The target is a DUF1918 domain-containing protein from the Terrabacteria group: MARFSKGQRVRATSGREGVITFVALPATISLSPLTVGETRSAFVQGYVVRFDGDDKPQDVRERELEAV

The starting binder is a nanobody (VHH): QVQLVETGGGLVQAGGSLRLSCAASGRTFSTYSMAWFRQAPGTEREFVALINSRRITLYADSVKGRFVISRDNDKNMAYLQMNSLKSEDTAIYYCGAAKTDSIFPLQQPESYDYWGQGTQVTVSS

Modelled complex:
Amino acid sequence: MARFSKGQRVRATSGREGVITFVALPATISLSPLTVGETRSAFVQGYVVRFDGDDKPQDVRERELEAV
Amino acid sequence: QVQLVETGGGLVQAGGSLRLSCAASGRTFSTYSMAWFRQAPGTEREFVALINSRRITLYADSVKGRFVISRDNDKNMAYLQMNSLKSEDTAIYYCGAAKTDSIFPLQQPESYDYWGQGTQVTVSS
Repeated sequence: MARFSKGQRVRATSGREGVITFVALPATISLSPLTVGETRSAFVQGYVVRFDGDDKPQDVRERELEAV
Repeated sequence: QVQLVETGGGLVQAGGSLRLSCAASGRTFSTYSMAWFRQAPGTEREFVALINSRRITLYADSVKGRFVISRDNDKNMAYLQMNSLKSEDTAIYYCGAAKTDSIFPLQQPESYDYWGQGTQVTVSS
């Protein structure tokens, strides 16, 4: 289900590179509605990534990452 | 600084229910994310459930559908309703509080700034 594993090197859409430190349980999150009154949600795989040069890990969604 | 005290633990037969409470002292409870973790002897602290300051909830797969986390910001309380209890639910249950609302890191115990002393839950078969 998850595309990436703890310890795997990844690149974010920003171009920054880092290492997966945690593979999170996925969550259902709200999306912007396409029409007024519509409720939309998505099942999102998340990770915690420590980017090179940063002290603090960041939460990142799977769609924002690719393998290096 | 926040102090957390868990209550409501005890001995219960499999299939039974318990409700855990986490009383928080200190300022600005409504801005904290709250979670329950549990720890059986010889294991690491395991994520159970979280509710962030915006009331978004997430559950470990092992408890989904059986446990319900909630909060009462007027009373500075977080709750864990535990139904359909199983012997594998036996553990010390800890309440944690964190300043961040980020639901993916909040699944890790190191994201929590404050912990209670824990309350024992024992499920007999």

Residues are numbered sequentially along each chain, not by an antibody scheme. The site spans target strands bearing F22, A27, G46, V48 and D59 and a loop bearing A24 and L25. The binder meets it mainly through CDR3, while L58 in CDR2 rests on target A27 and framework F47 on target L25.

All structures and binding outcomes here are computed, and none comes from experiment. Each variant is compared with its parent, the best design up to that point.

## Variant 1: position 56

The edit is I to D at position 56 in CDR2, where isoleucine makes no steady target contact. It is predicted to improve binding. D56 makes no steady contact either, so the contacts do not explain the gain. This variant becomes the parent.

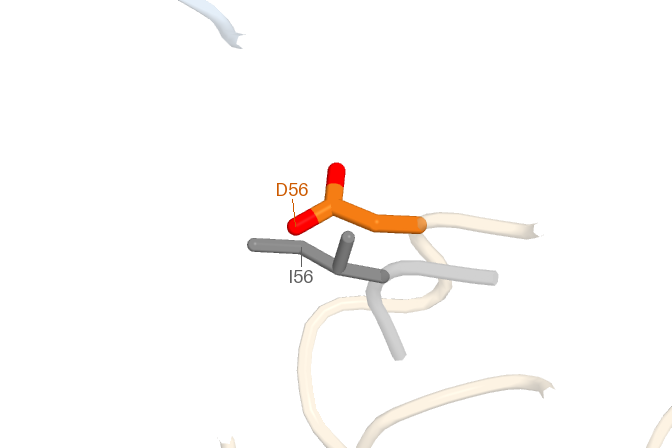
I to D at position 56, with no target residue near enough to draw; close-ups show old side chains in gray, new ones in orange and target residues in blue. Dashes in these pictures mark polar contacts in a single prediction; the text counts only contacts that most of the models share.

## Variant 2: positions 59, 102, 104 and 108

The edits are Y to L at position 59 in CDR2 and, in CDR3, S to V at 102, F to S at 104 and Q to E at 108. Y59 grazes target L25, S102 grazes target D59, F104 packs against target A24, V44, G46 and D59, and Q108 lies on target F22.

Predicted binding is much weaker, and no reliable pose emerges. Losing the broad F104 contact is a plausible cause, but the four edits cannot be separated.

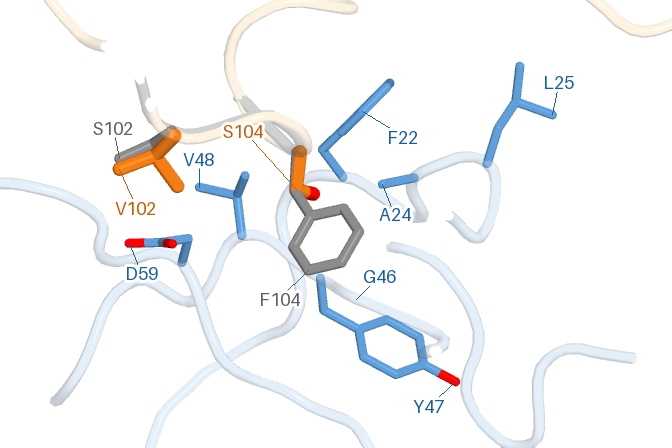
F to S at 104 and S to V at 102, overlaid on the parent's pose near target F22, A24, G46 and D59.

## Variant 3: position 108

Here the edit is Q to Y at position 108, where glutamine packs against target F22. The variant is predicted to bind far worse and has no dependable pose. Aromatic rings often pair well, but a rigid tyrosine may not fit where a flexible glutamine does.

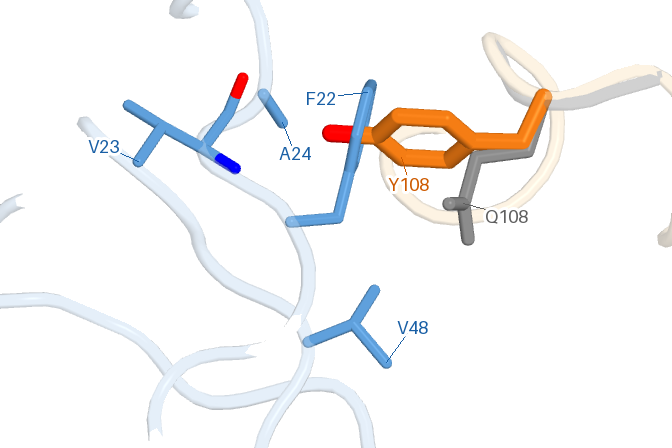
Q to Y at 108, overlaid on the parent's pose near target F22, V23, A24 and V48.

## Variant 4: position 103

CDR3 residue I103 rests on target A27, and the edit is I to L at position 103. It is predicted to be strongly deleterious, leaving the pose uncertain. The two residues are isomers, so the difference probably lies in shape: isoleucine branches nearer the backbone and restricts it more.

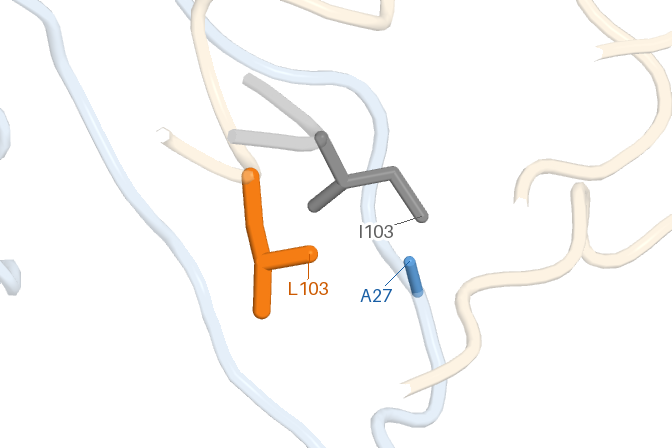
I to L at 103, beside target A27.

## Variant 5: position 105

The edit is P to F at position 105 in CDR3, where proline contacts target V48 and D59. Predicted binding is stronger.

F105 keeps both contacts and extends to target P57 and Q58, while binder S102 gains a hydrogen bond to target D59. The ring probably covers surface that proline is too small to reach. The new parent carries D56 and F105.

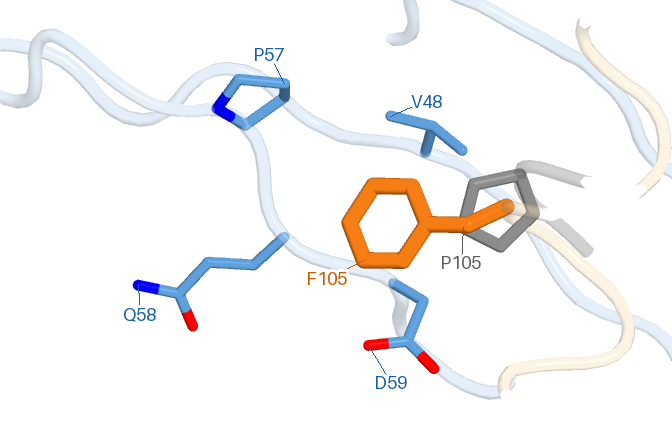
P to F at 105, with target V48, P57, Q58 and D59.

## Variant 6: position 58

This variant changes L to A at position 58, the CDR2 leucine that packs against target A27. The edit is predicted to impair binding severely.

The pose shifts, and A58 only brushes target T28 and I29. Binder D56 and T57 find new contacts along target S30 to S32, but I103 loses target A27 and F105 loses target Q58 and D59. Leucine's bulk apparently helps hold the binder where CDR3 can pack fully.

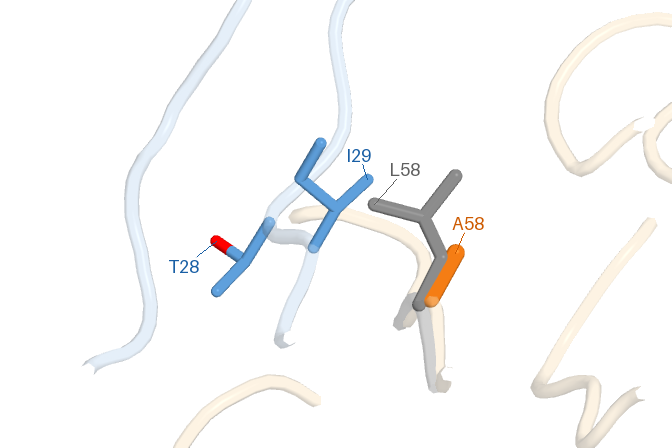
L to A at 58, with the old binder overlaid on the new pose near target T28 and I29.

## Variant 7: position 58

The same leucine on target A27 is now edited from L to Y at position 58. Predicted binding falls sharply, and the binder cannot be placed with confidence. Together with the alanine result, this suggests a space suited to a medium aliphatic side chain.

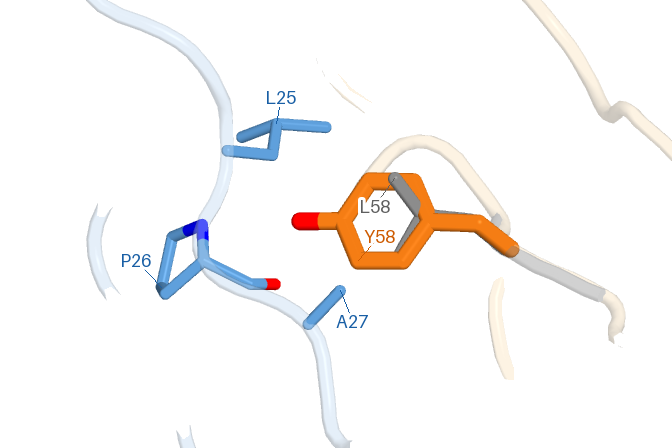
L to Y at 58, overlaid on the parent's pose near target L25, P26 and A27.

## Variant 8: position 104

The edit is F to W at position 104, whose ring lies against target A24, V44, G46 and D59. The variant is predicted to bind much worse. W104 touches the same four residues, so the contacts give no explanation, although the larger ring may fit less comfortably.

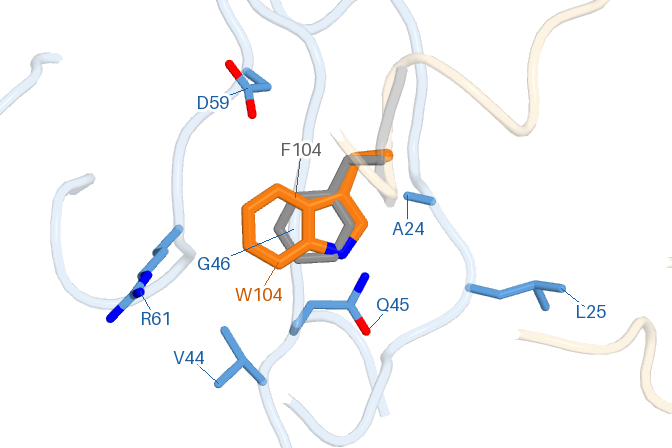
F to W at 104, with target A24, V44, G46 and D59 among its neighbors.

## Variant 9: position 104

Next comes F to L at position 104, again replacing the ring on target A24, V44, G46 and D59. This edit is predicted to be highly deleterious, and no reliable pose is found. Leucine is also nonpolar, so hydrophobicity alone seems insufficient here.

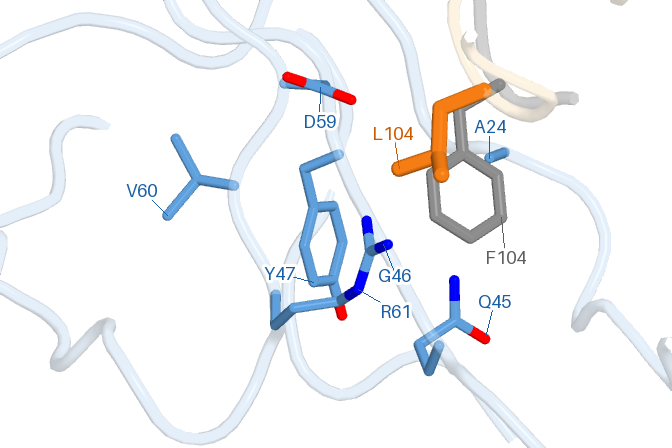
F to L at 104, near target A24, G46, Y47 and D59.

## Variant 10: position 105

The edit is F to N at position 105, where phenylalanine covers target V48, P57, Q58 and D59. Predicted binding is far weaker. N105 keeps only glancing contact with target V48 and D59. A small polar amide probably cannot supply the nonpolar surface that phenylalanine, and to a lesser degree proline, offers.

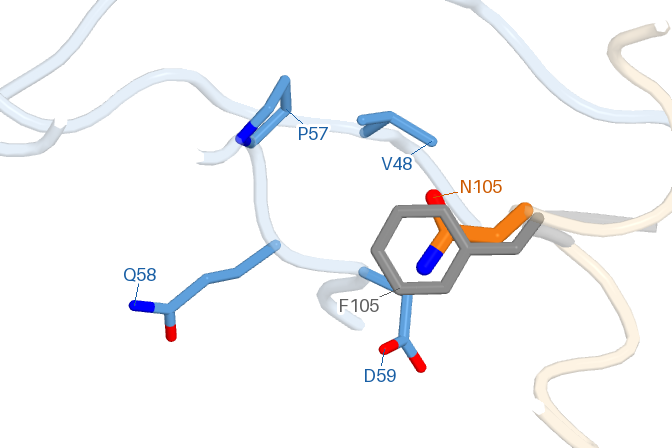
F to N at 105, with target V48, P57, Q58 and D59.

## Variant 11: positions 31, 57, 59 and 104

The edits are T to S at position 31 in CDR1, T to A at 57 and Y to P at 59 in CDR2, and F to I at 104. Neither threonine contacts the target steadily, Y59 grazes target L25, and F104 packs against target A24, V44, G46 and D59.

The combination is predicted to improve binding. S31 and A57 make no steady contact, and P59 still only grazes target L25. I104 keeps target A24, G46 and D59 and exchanges V44 for Y47, while binder D56 and I103 gain packing on target I29. Isoleucine's branching may suit this site better than leucine's, but no edit can be credited individually. All four pass into the new parent.

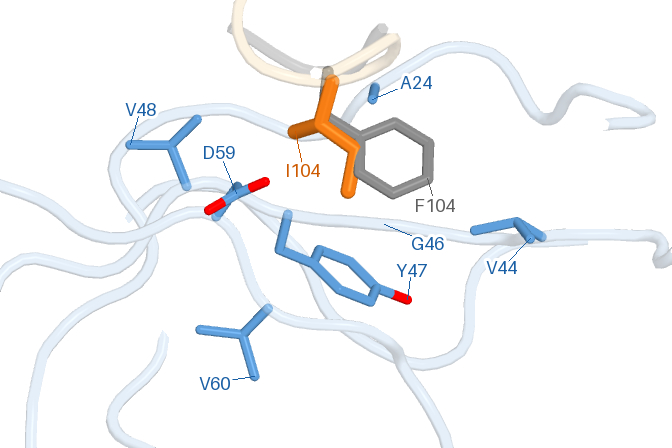
F to I at 104, near target A24, V44, G46, Y47 and D59.

## Variant 12: position 56

The edit is D to F at position 56. In this parent, D56 packs against target I29 and hydrogen bonds to both the backbone and side chain of target S30.

The variant is predicted to bind worse. F56 lies on target A27 instead, and binder I103 loses target I29. A phenyl ring cannot replace the carboxylate's hydrogen bonds, which probably help secure this edge of the interface.

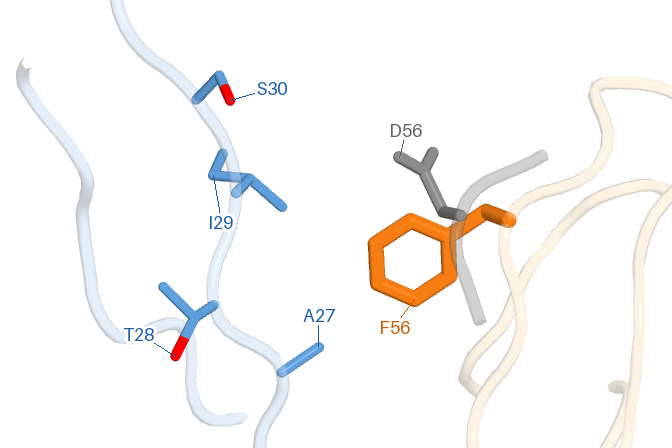
D to F at 56, with target A27, T28, I29 and S30.

## Variant 13: positions 56, 103, 105 and 107

The edits are D to E at position 56, I to G at 103, F to A at 105 and Q to M at 107. D56 bonds to target S30 and, like I103, touches target I29. F105 covers target V48, Q58 and D59. Q107, in CDR3, packs against target F22, A24 and L25 and hydrogen bonds to the L25 backbone.

Predicted binding is much weaker, with no trustworthy pose. The edits remove nonpolar bulk and alter two hydrogen-bonding groups at once, so the cause cannot be assigned.

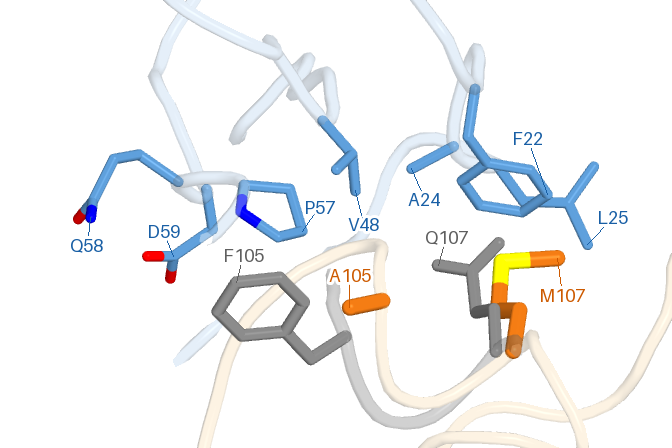
F to A at 105 and Q to M at 107, overlaid on the parent's pose near target F22, L25, V48 and D59.

## Variant 14: position 108

The edit Q to Y at position 108 returns on the current parent, where glutamine still lies on target F22. It is predicted to impair binding greatly, again without a reliable pose. The same result in two backgrounds points to a local mismatch.

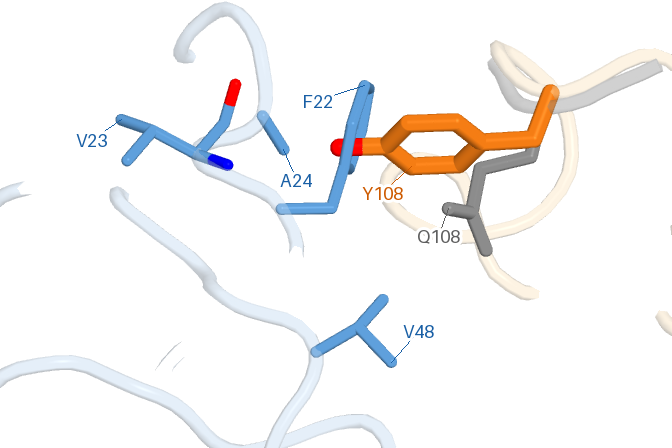
Q to Y at 108, overlaid on the parent's pose near target F22, V23, A24 and V48.

## Variant 15: position 102

S102 hydrogen bonds to target D59, and the edit is S to Y at position 102. The variant is predicted to bind far worse, and its pose is uncertain. Tyrosine retains a hydroxyl but holds it much farther from the backbone, probably too far to preserve the bond.

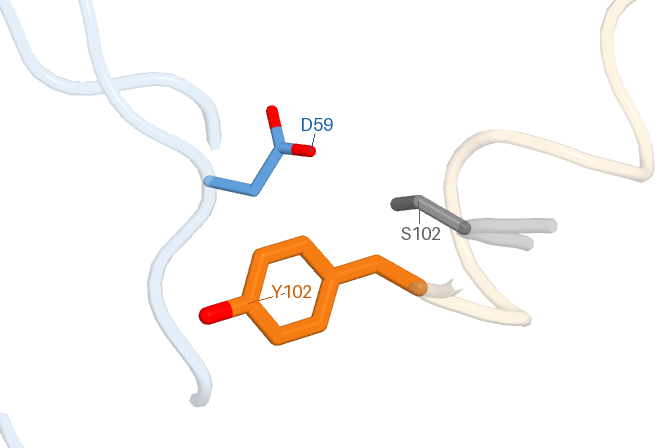
S to Y at 102, beside target D59.

## Variant 16: position 107

The edit is Q to W at position 107, where glutamine fits against target F22, A24 and L25 and bonds to the L25 backbone. It is predicted to be strongly deleterious, and no dependable pose remains. The bulky indole is unlikely to reproduce the slender amide's fit or hydrogen-bond geometry.

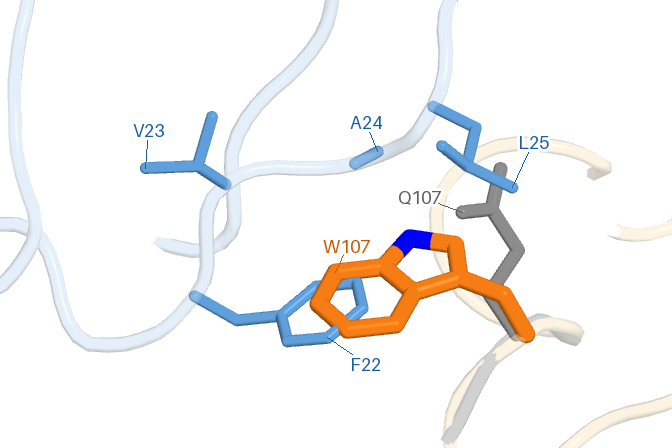
Q to W at 107, overlaid on the parent's pose near target F22, V23, A24 and L25.

## Variant 17: positions 56, 104, 105 and 111

The edits are D to I at position 56, I to F at 104, F to E at 105 and S to D at 111 in CDR3. D56 engages target I29 and S30, I104 contacts target A24, G46, Y47 and D59, and F105 contacts target V48, Q58 and D59. S111 has no steady contact.

Predicted binding drops steeply, and the pose is unresolved. Glutamate at 105 could repel target D59, and isoleucine at 56 cannot bond to target S30, but neither effect is isolated.

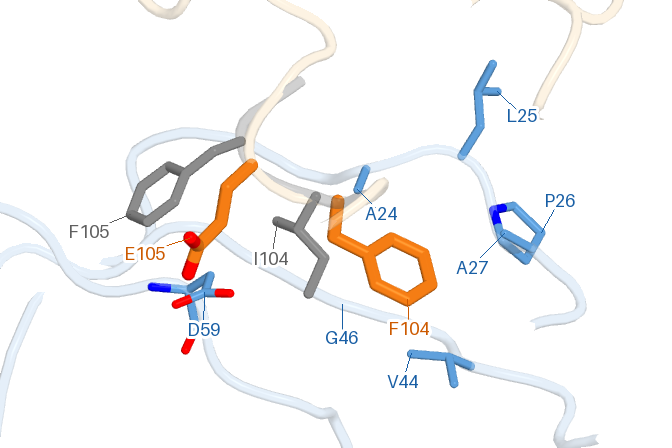
I to F at 104 and F to E at 105, overlaid on the parent's pose near target A24, V44, G46 and D59.

## Variant 18: position 58

The edit L to Y at position 58 is repeated on the current parent, whose leucine still rests on target A27. Predicted binding is far weaker, with no reliable pose. The neighboring A57 and P59 apparently do not make room for the ring.

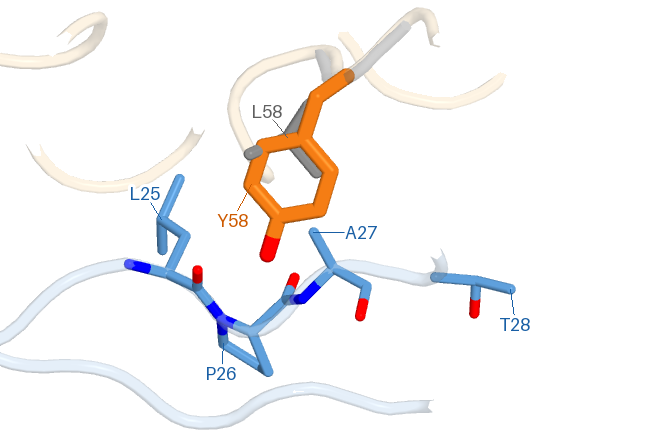
L to Y at 58, overlaid on the parent's pose near target L25 to T28.

## Variant 19: position 107

The edit is Q to F at position 107, replacing the glutamine that touches target F22, A24 and L25. It is predicted to impair binding severely, leaving no convincing pose. Phenylalanine cannot bond to the target L25 backbone, and the tryptophan result likewise suggests that aromatic packing is no substitute for the amide.

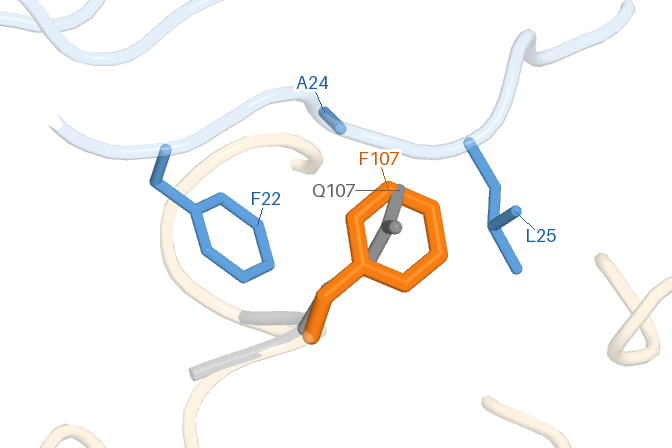
Q to F at 107, with target F22, A24 and L25.

## The resulting design

Variant 11 is the best design overall: QVQLVETGGGLVQAGGSLRLSCAASGRTFSSYSMAWFRQAPGTEREFVALINSRRDALPADSVKGRFVISRDNDKNMAYLQMNSLKSEDTAIYYCGAAKTDSIIFLQQPESYDYWGQGTQVTVSS

It differs from the start at S31, D56, A57, P59, I104 and F105. It is predicted to bind far better than the starting nanobody, and its interface is modelled with confidence.

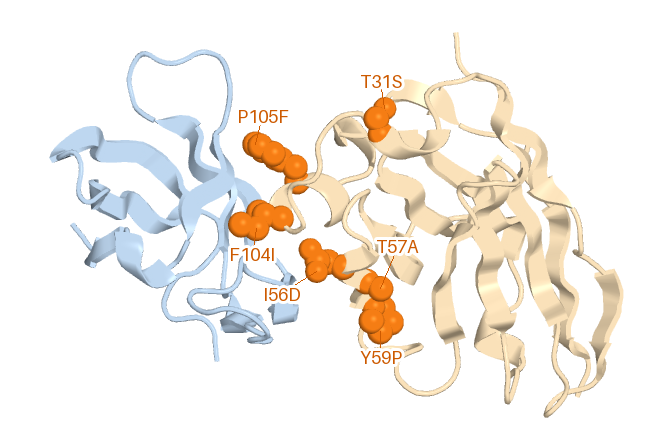
The final complex, with the target in pale blue, the binder in pale orange and side chains that differ from the start as orange spheres.

## What this target wants from a binder

The predictions favor a closely fitted, largely nonpolar CDR3 core: I103 on target I29, I104 on target A24, G46, Y47 and D59, and a large hydrophobic F105 across target V48, Q58 and D59. The support for isoleucine at 104 comes only from a combined variant, and phenylalanine also forms an interface there. Beside this core, the medium-sized L58 rests on target A27 and framework F47 on target L25.

Around these, the predictions favor compact or slender polar side chains. S102 bonds to target D59, Q107 bonds to the target L25 backbone, and Q108 lies on target F22. D56 bonds to target S30, whose backbone also engages binder R54.

They disfavor the aromatic replacements tried at 56, 58, 102, 107 and 108, as well as alanine at 58 and asparagine at 105. Even leucine at 103 or 104 and tryptophan at 104 are predicted to weaken binding greatly, so side-chain shape appears to matter as much as chemical class.